# Fitting an antibody to a Rieske protein

The target is a Rieske 2Fe-2S family protein from Pseudomonadota, or possibly one domain of it. Proteins of this family typically pass electrons through an iron-sulfur cluster.

Target sequence: MAFEDVCKQSLLGEGELVPLTVGKKEIVILWPDGGEPKAYDARCPHEGVSLGRGDFNGRILYCIAHGWVFDGRSGRCLQPTGWCMQEYPMRIENGMVQVDVSGA

Starting antibody Fv: VH: QVQLVQSGAEVKKPGASVKVSCKASGYDDNKYYIHWVRQAPGQGLEWMGETLMLSPIITYNEKFKGKATMTRDTSTSTAYMELSSLRSEDTAVYYCTIERLNHNRLKYWGQGTLVTVSS VL: DIVMTQTPLSLSVTPGQPASISCRSSQSLVSPYGINRLEWYLQKPGQSPKLLIYKASNRASGVPDRFSGSGSGTDFTLKISRVEAEDVGVYYCFQTYGESFTFGQGTKLEIK

Structure prediction before any mutation:
């Protein structure tokens, strides 16, 4: 377990996707409408295309290139089924967002 | 109001390097990309790459890998593009332009920096 | 790379007449929930490019309503309902769907 600072809490917005790095790892923080912000690996499970440039509408995240559809609240792929975005532990400490990518 | 101010025109000899700067003002949270776009004399626009200011995520057009190096200084809200091993075909106007995170459009543009490479 | 092909490459228009510019992509630019990653820019003589249209059909703020964009997937059109002298310049389509972004070759609009 190794939480690292990634950004100020004030930089996160409901309904937004925020691409960030933690060390060498690219991540996205996804804050669905009416839900909680969560940190995910930026690599799409399909072919590793970055989700950082994906289309997020506050509910659904679409991977650019190949159009995989993810549920923003759960991180599960809705089309095709059977896949998930890789979630990382996230916490807020002293106004800083911290993420633990050690389990990657 | 968002503004982008680029460094001034440069005249260089073949083999030299040049570093173009792009200072952004109007956003105070770094939630934006700076893109670089080239326009050779009499030619169209060509996308070179982008740098996210919030975090060191950089994407290059493959054509310019090894030629261009993009960096940023978040403390001054300034993006940089360095061109190495200049050749005459690198003569162009180099624009920076800004994309607010999640907006998917290049709304504001710098004034352009003419780089002339001549022997 | 996604190739963007504009037609015509130039056009000459009498003031007050309509103009239409086509842009065709080598691959579809529409996202799974209907967003087209296609933009239109105008570069007036001696100036930096300026955004006209984003997401294929949305007019940028401050852009006159005589400009409109349409199309989806691979075929896109920019229309100017009534050309004015200030509309002179080069129009570019631009895609942000691929990993690398590309402009069309440009369409020069002149006043006849």
């Amino acid at each position: 377990m190794a939480f690292e600072d990634v950004c100020k809490q004030s930089l996160l917005g409901e309904g937004e996707l925020v691409p960030l790095t933690v060390g060498k790892k690219e991540i996205v923080i996804l804050w669905p409408d009416g839900g909680e912000p969560k940190a995910y690996d930026a690599r799409c499970p399909h072919e590793g295309v970055s989700l950082g440039r994906g289309d997020f509408n506050g509910r659904i995240l679409y991977c650019i290139a190949h159009g995989w559809v993810f549920d923003g609240r759960s991180g599960r792929c809705l089309q095709p089924t059977g896949w998930c975005m890789q979630e990382y532990p996230m916490r807020i400490e002293n106004g800083m967002v911290q993420v633990d990518v050690s389990g990657a | 109001q968002v503004q982008l101010v680029q460094s001034g025109a440069e005249v260089k000899k073949p083999g030299a390097s040049v570093k173009v700067s792009c200072k952004a003002s109007g956003y105070d949270d770094n939630k934006y990309y700076i893109h670089w776009v080239r326009q050779a004399p009499g030619q169209g626009l060509e996308w070179m790459g982008e740098t996210l200011m919030l975090s060191p995520i950089i994407t290059y057009n493959e054509k310019f890998k090894g030629k261009a190096t993009m960096t940023r200084d978040t403390s001054t809200s300034t993006a940089y593009m360095e061109l190495s091993s200049l050749r005459s075909e690198d003569t162009a106007v180099y624009y920076c332009t800004i994309e607010r995170l999640n907006h998917n459009r290049l709304k504001y543009w710098g004034q352009g920096t003419l780089v002339t490479v001549s022997s | 790379d996604i190739v963007m092909t504009q037609t015509p490459l130039s056009l000459s228009v009498t003031p007050g007449q309509p103009a239409s510019i086509s842009c065709r992509s080598s691959q579809s630019l529409v996202s799974p929930y209907g967003i087209n990653r296609l933009e239109w820019y105008l570069q007036k003589p001696g100036q930096s490019p300026k955004l006209l249209i984003y997401k294929a059909s949305n007019r940028a703020s401050g852009v006159p309503d005589r400009f409109s964009g349409s199309g989806s997937g691979t075929d896109f059109t920019l229309k100017i309902s009534r050309v004015e002298a200030e509309d002179v310049g080069v129009y570019y389509c631009f895609q942000t769907y691929g990993e690398s972004f590309t402009f069309g070759q440009g369409t020069k609009l002149e006043i006849k």

The site includes a largely hydrophobic strand from Glu16 to Thr21, a charged patch at Arg53 and Asp55, and Tyr62 with the loop that follows it. The heavy chain covers the strand, the light chain covers the Tyr62 region, and both meet at Arg53.

Antibody residues carry the prefix H: or L: and are numbered sequentially along each chain; target residues have no prefix. All structures and binding outcomes here come from a model, and none has been measured. Each mutant is made from, and compared with, the best design so far, called the working design.

## The Ala65 loop

L:Tyr97, in CDR-L3, rests against Ala65. What happens when L:Tyr97 to Phe removes its hydroxyl?

Prediction: The mutant is about level by the score, and the edit is not kept. The ring now touches Ile64 instead, and L:Tyr33 loses contact with Asn57. The hydroxyl seems to contribute little.

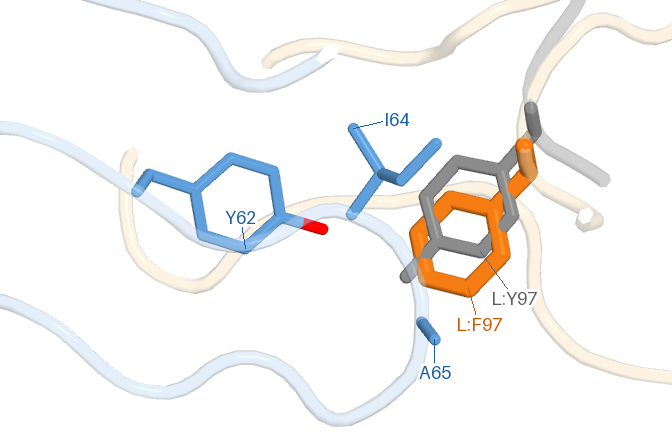
L:Tyr97 to Phe, with the old side chain in gray, the new one in orange, and target residues Tyr62, Ile64 and Ala65 in blue. The close-ups each come from a single predicted structure, whose polar contacts are dashed; the discussion ignores those that don't recur across predictions.

## Arg53 and the neighboring strand

H:Glu50, in CDR-H2, forms a salt bridge with Arg53. How does H:Glu50 to Phe fare?

Prediction: The edit is predicted to improve binding and joins the working design. The new ring lies against Arg53. Elsewhere, H:Leu54 reaches Leu11, and L:Tyr33 trades Asn57 for Ile60. A cation-π interaction may more than repay the lost salt bridge, especially as H:Glu99 still supplies a countercharge.

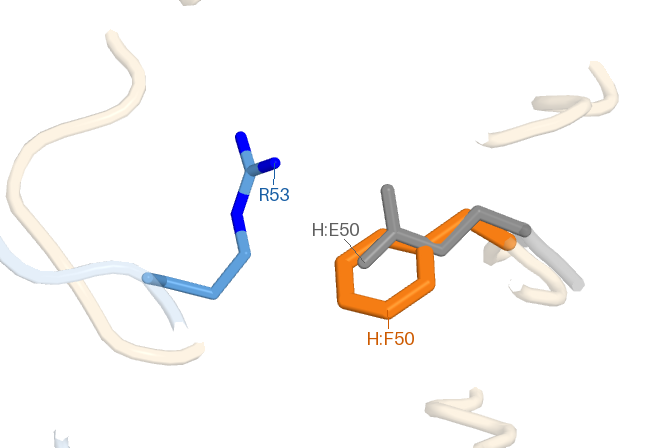
H:Glu50 to Phe beside target Arg53.

H:Tyr33, in CDR-H1, also leans on Arg53. What follows from H:Tyr33 to Met?

Prediction: This mutant is far less likely to bind, by the model, so tyrosine stays. No reliable structure of the complex emerges. A flexible chain may be a poor substitute for a flat ring beside arginine.

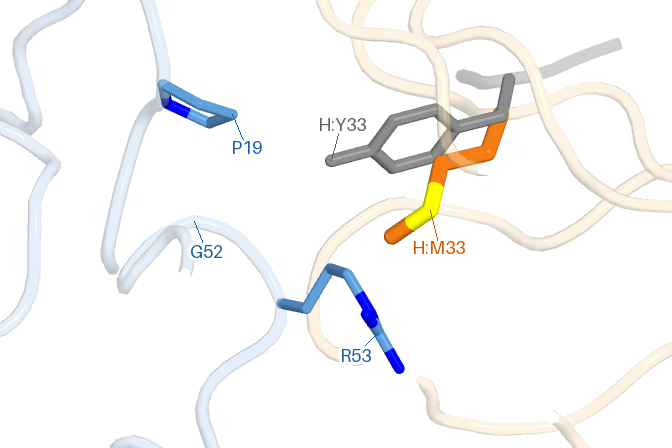
H:Tyr33 to Met with target Pro19, Gly52 and Arg53.

H:Leu101, in CDR-H3, touches Val18 and Pro19 on the strand. What does the larger side chain of H:Leu101 to Phe do?

Prediction: It is predicted to impair binding severely, and leucine remains. The model cannot place the antibody with confidence, so crowding by the rigid ring is only a possible explanation.

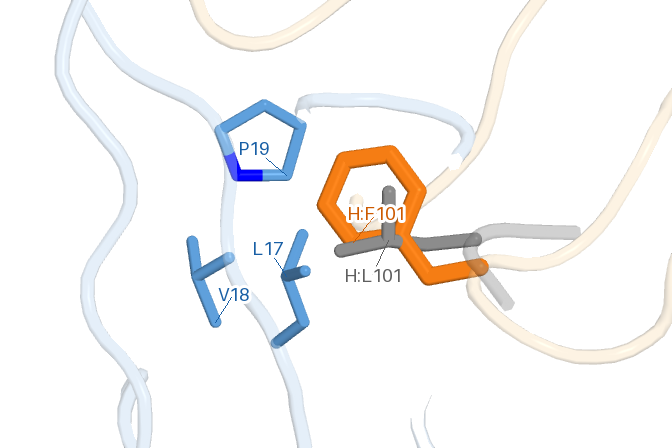
H:Leu101 to Phe with target Leu17, Val18 and Pro19.

H:Tyr33 to Gln replaces the ring against Arg53 with a polar amide. How does that compare?

Prediction: The mutant is far inferior by the score and is dropped. Its binding geometry is uncertain. Since both methionine and glutamine fare badly, the tyrosine ring probably matters, whether against the target or in supporting the antibody's own loops.

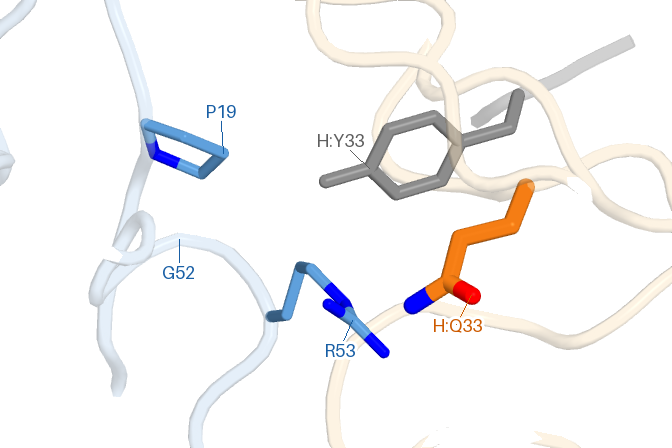
H:Tyr33 to Gln with target Pro19, Gly52 and Arg53.

H:Ile57, in CDR-H2, spans Pro19, Leu20, Thr21 and Glu26. What is the effect of H:Ile57 to Gly?

Prediction: By the model, this mutant is much less likely to bind, and isoleucine stays. Glycine makes no lasting target contact. The H:Pro56 backbone gains a hydrogen bond to Thr21 while H:Ser55 loses one, and L:Ile35 meets Asp55. H:Leu54 leaves Leu11, and H:Leu101 leaves Val18. Lost hydrophobic packing and a looser loop are plausible causes.

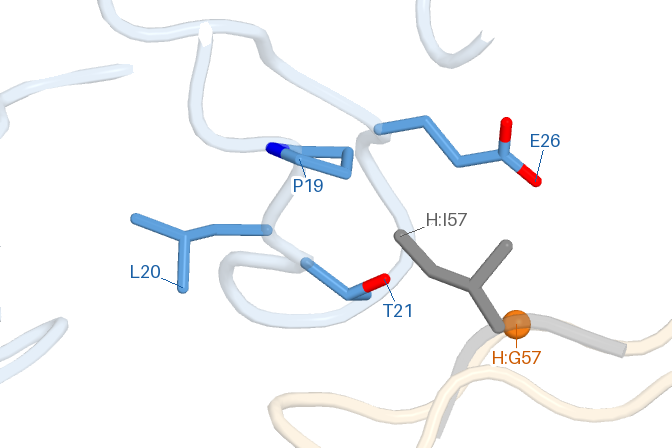
H:Ile57 to Gly with target Pro19, Leu20, Thr21 and Glu26.

## The CDR3 loops

L:Tyr97 still touches Ala65. How does L:Tyr97 to Phe behave now that H:Phe50 is present?

Prediction: Predicted binding is essentially unchanged, and tyrosine is retained. Phenylalanine touches both Ile64 and Ala65, while H:Leu101 loses Val18. In both backgrounds, the hydroxyl appears dispensable.

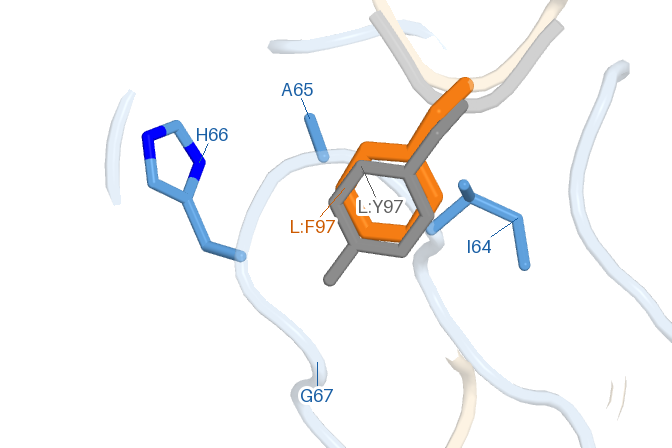
L:Tyr97 to Phe with target Ile64, Ala65, His66 and Gly67.

H:Asn102, in CDR-H3, hydrogen bonds to the backbone of Leu17. What comes of H:Asn102 to Val?

Prediction: The edit is predicted to impair binding greatly and is set aside. The model settles on no trustworthy arrangement. Valine's side chain cannot hydrogen bond, so the loop may lose its tie to the strand's backbone.

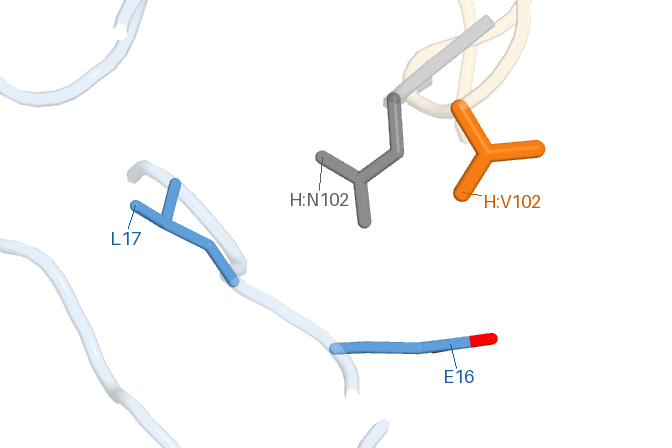
H:Asn102 to Val with target Glu16 and Leu17.

H:Glu99, in the same loop, forms a salt bridge with Arg53. What if H:Glu99 to Arg reverses its charge?

Prediction: The mutant is inferior by the score, so glutamate stays. The new arginine finds no stable partner on the target. Arg53 leaves H:Tyr33 and H:Phe50, is no longer near the like-charged L:Arg37, and bonds to the backbones of L:Gly98 and L:Glu99. This suggests that the heavy-chain acid holds Arg53 in position.

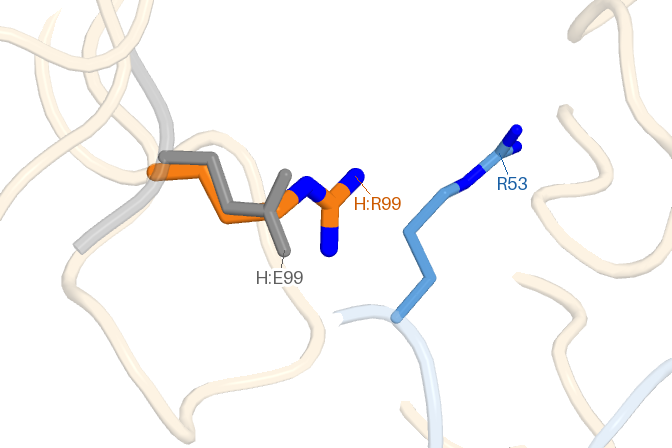
H:Glu99 to Arg beside target Arg53.

## CDR-H2, CDR-L1 and the charged patch

H:Leu54, in CDR-H2, contacts Leu11 and Leu20. Where does H:Leu54 to Ala leave the design?

Prediction: It is about as likely to bind as before, by the model, and the edit is not adopted. Alanine keeps Leu11 but loses Leu20. Also gone are the contacts of H:Tyr33 with Arg53, L:Ser31 with Tyr62, and L:Tyr33 with Ile60. Leucine's extra reach apparently adds little, and the value of H:Tyr33 may extend beyond touching Arg53.

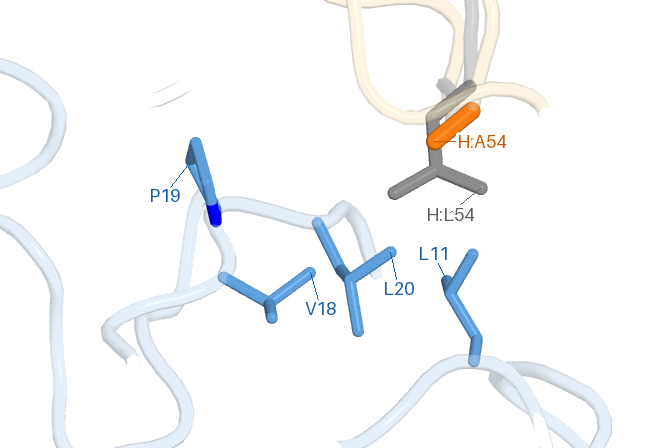
H:Leu54 to Ala with target Leu11, Val18, Pro19 and Leu20.

L:Ser31, in CDR-L1, sits against Tyr62. How does the model respond to L:Ser31 to Asp?

Prediction: By the score, the mutant is far inferior, and serine remains. There is no dependable complex to inspect. The added carboxylate might be repelled by Asp55, or be costly to shield from water beside Tyr62.

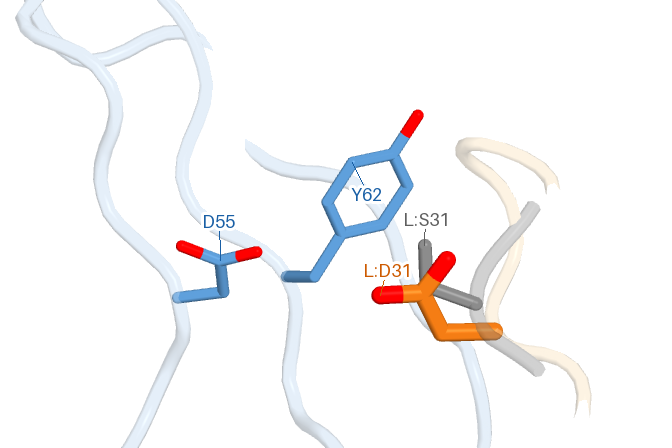
L:Ser31 to Asp with target Asp55 and Tyr62.

H:Leu52, in CDR-H2, covers Pro19. What happens when H:Leu52 to Ser makes it small and polar?

Prediction: The edit is predicted to impair binding sharply and is discarded. Serine has no consistent target contact. H:Ser55 loses its hydrogen bonds to Thr21 and H:Tyr33 parts from Arg53, although L:Ile35 reaches Asp55. Proline's nonpolar ring probably needs a hydrophobic cover that serine cannot give.

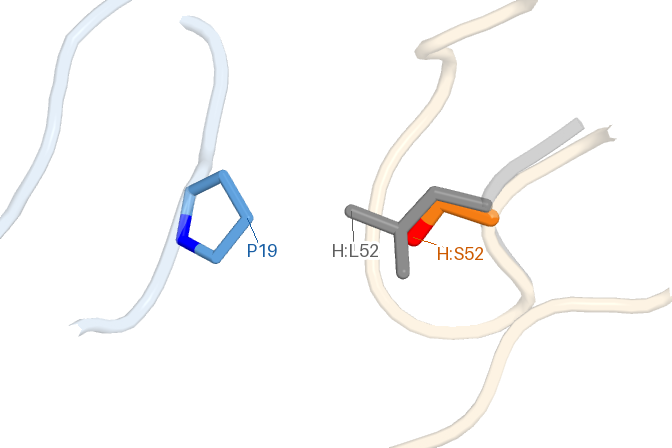
H:Leu52 to Ser beside target Pro19.

H:Glu99 to Ser replaces the salt-bridge partner of Arg53 with a neutral residue. What would you expect?

Prediction: The mutant is less likely to bind, by the model, and glutamate is kept. Serine does not engage the target steadily. Arg53 again leaves H:Tyr33 for the backbones of L:Gly98 and L:Glu99, and H:Ser55 loses its bonds to Thr21. Because neutral and positive replacements both fall behind, the missing negative charge is the likely common cause.

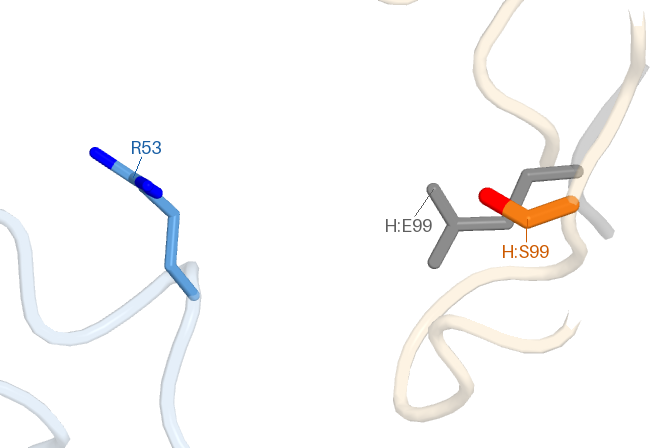
H:Glu99 to Ser beside target Arg53.

H:Leu54 to Phe puts an aromatic ring where leucine touches Leu11 and Leu20. Which way does this go?

Prediction: The mutant is superior by the score and becomes the working design. Phenylalanine keeps both contacts and adds Val18 and Pro19. Elsewhere, L:Ile35 meets Asp55, and H:Ser55 loses a hydrogen bond to Thr21. Alanine and leucine perform alike, so the gain probably requires a side chain broad enough to span the hydrophobic patch.

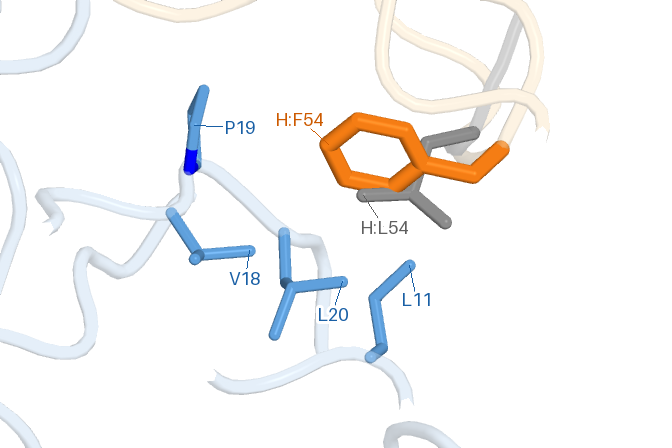
H:Leu54 to Phe with target Leu11, Val18, Pro19 and Leu20.

H:Ile57 still lies across Pro19, Leu20, Thr21 and Glu26. What about H:Ile57 to Leu, which keeps the size but moves the branch?

Prediction: The model makes this mutant far less likely to bind, so isoleucine stays. No convincing placement emerges to explain why. Taken with the glycine result, this suggests that the position depends on isoleucine's β-branched shape as well as its bulk.

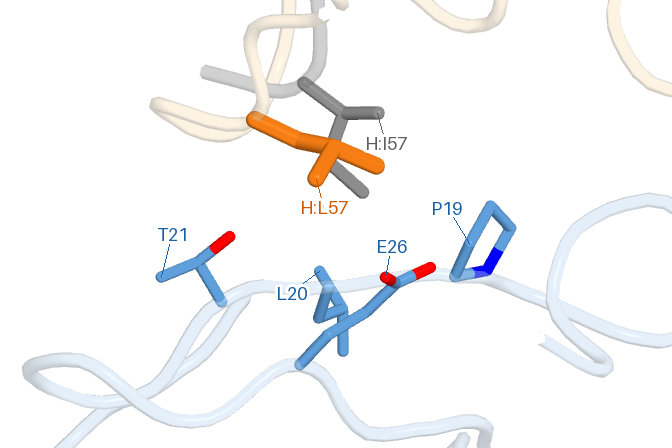
H:Ile57 to Leu with target Pro19, Leu20, Thr21 and Glu26.

L:Ile35, in CDR-L1, now touches Asp55 and Tyr62. What does L:Ile35 to Pro bring?

Prediction: The edit is predicted to improve binding greatly and is carried forward. Proline touches the same residues, so its own contacts do not explain the gain. Nearby, L:Ser31 gains a hydrogen bond to the Cys63 backbone and a contact with Gly67, while H:Tyr33 gains a hydrogen bond to Arg53. H:Leu101 loses Val18, and L:Tyr33 loses Val69. Proline restricts the backbone and may hold the loop in a shape that suits the target.

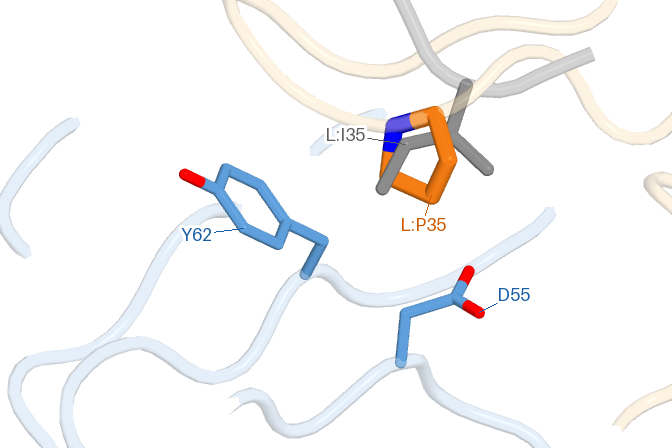
L:Ile35 to Pro with target Asp55 and Tyr62.

## The whole interface

The best design combines H:Glu50 to Phe, H:Leu54 to Phe and L:Ile35 to Pro. It is far superior to the starting antibody by the score, and its interface is modelled with confidence.

Final sequence: VH: QVQLVQSGAEVKKPGASVKVSCKASGYDDNKYYIHWVRQAPGQGLEWMGFTLMFSPIITYNEKFKGKATMTRDTSTSTAYMELSSLRSEDTAVYYCTIERLNHNRLKYWGQGTLVTVSS VL: DIVMTQTPLSLSVTPGQPASISCRSSQSLVSPYGPNRLEWYLQKPGQSPKLLIYKASNRASGVPDRFSGSGSGTDFTLKISRVEAEDVGVYYCFQTYGESFTFGQGTKLEIK

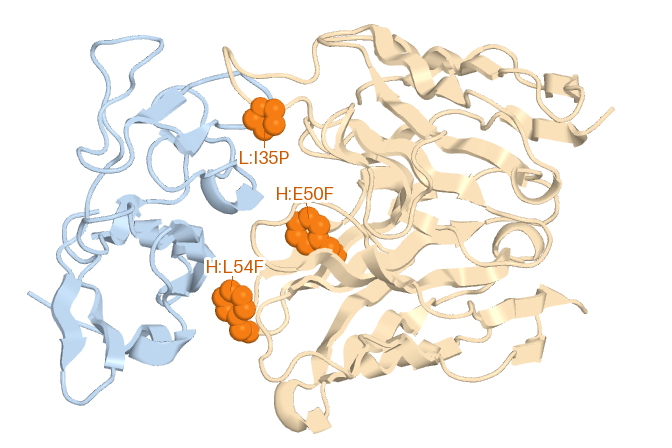
The final complex, with the target in pale blue, the antibody in pale orange, and side chains that differ from the start as orange spheres.

Along the target's strand, the predictions favor hydrophobic side chains of particular shapes: a broad ring at H:Phe54, leucines at H:Leu52 and H:Leu101, and the β-branched H:Ile57. They also favor the amide of H:Asn102, which bonds to the Leu17 backbone.

Around Arg53, they favor the acid of H:Glu99 together with the rings of H:Tyr33 and H:Phe50. Near Asp55 and Tyr62, they favor the rigid L:Pro35 and the small, uncharged L:Ser31. L:Tyr97 tolerates losing its hydroxyl in the backgrounds tried. The salt bridges from H:Lys31 to Glu16 and from L:Arg37 to Asp55 are present in both the starting and final designs, but no mutant tests them.

The predictions argue against removing the charge of H:Glu99, the ring of H:Tyr33 or the amide of H:Asn102, and against putting an acid in place of L:Ser31. They also disfavor shrinking H:Leu52 to serine, enlarging H:Leu101 to phenylalanine, and replacing H:Ile57 with glycine or even its isomer leucine.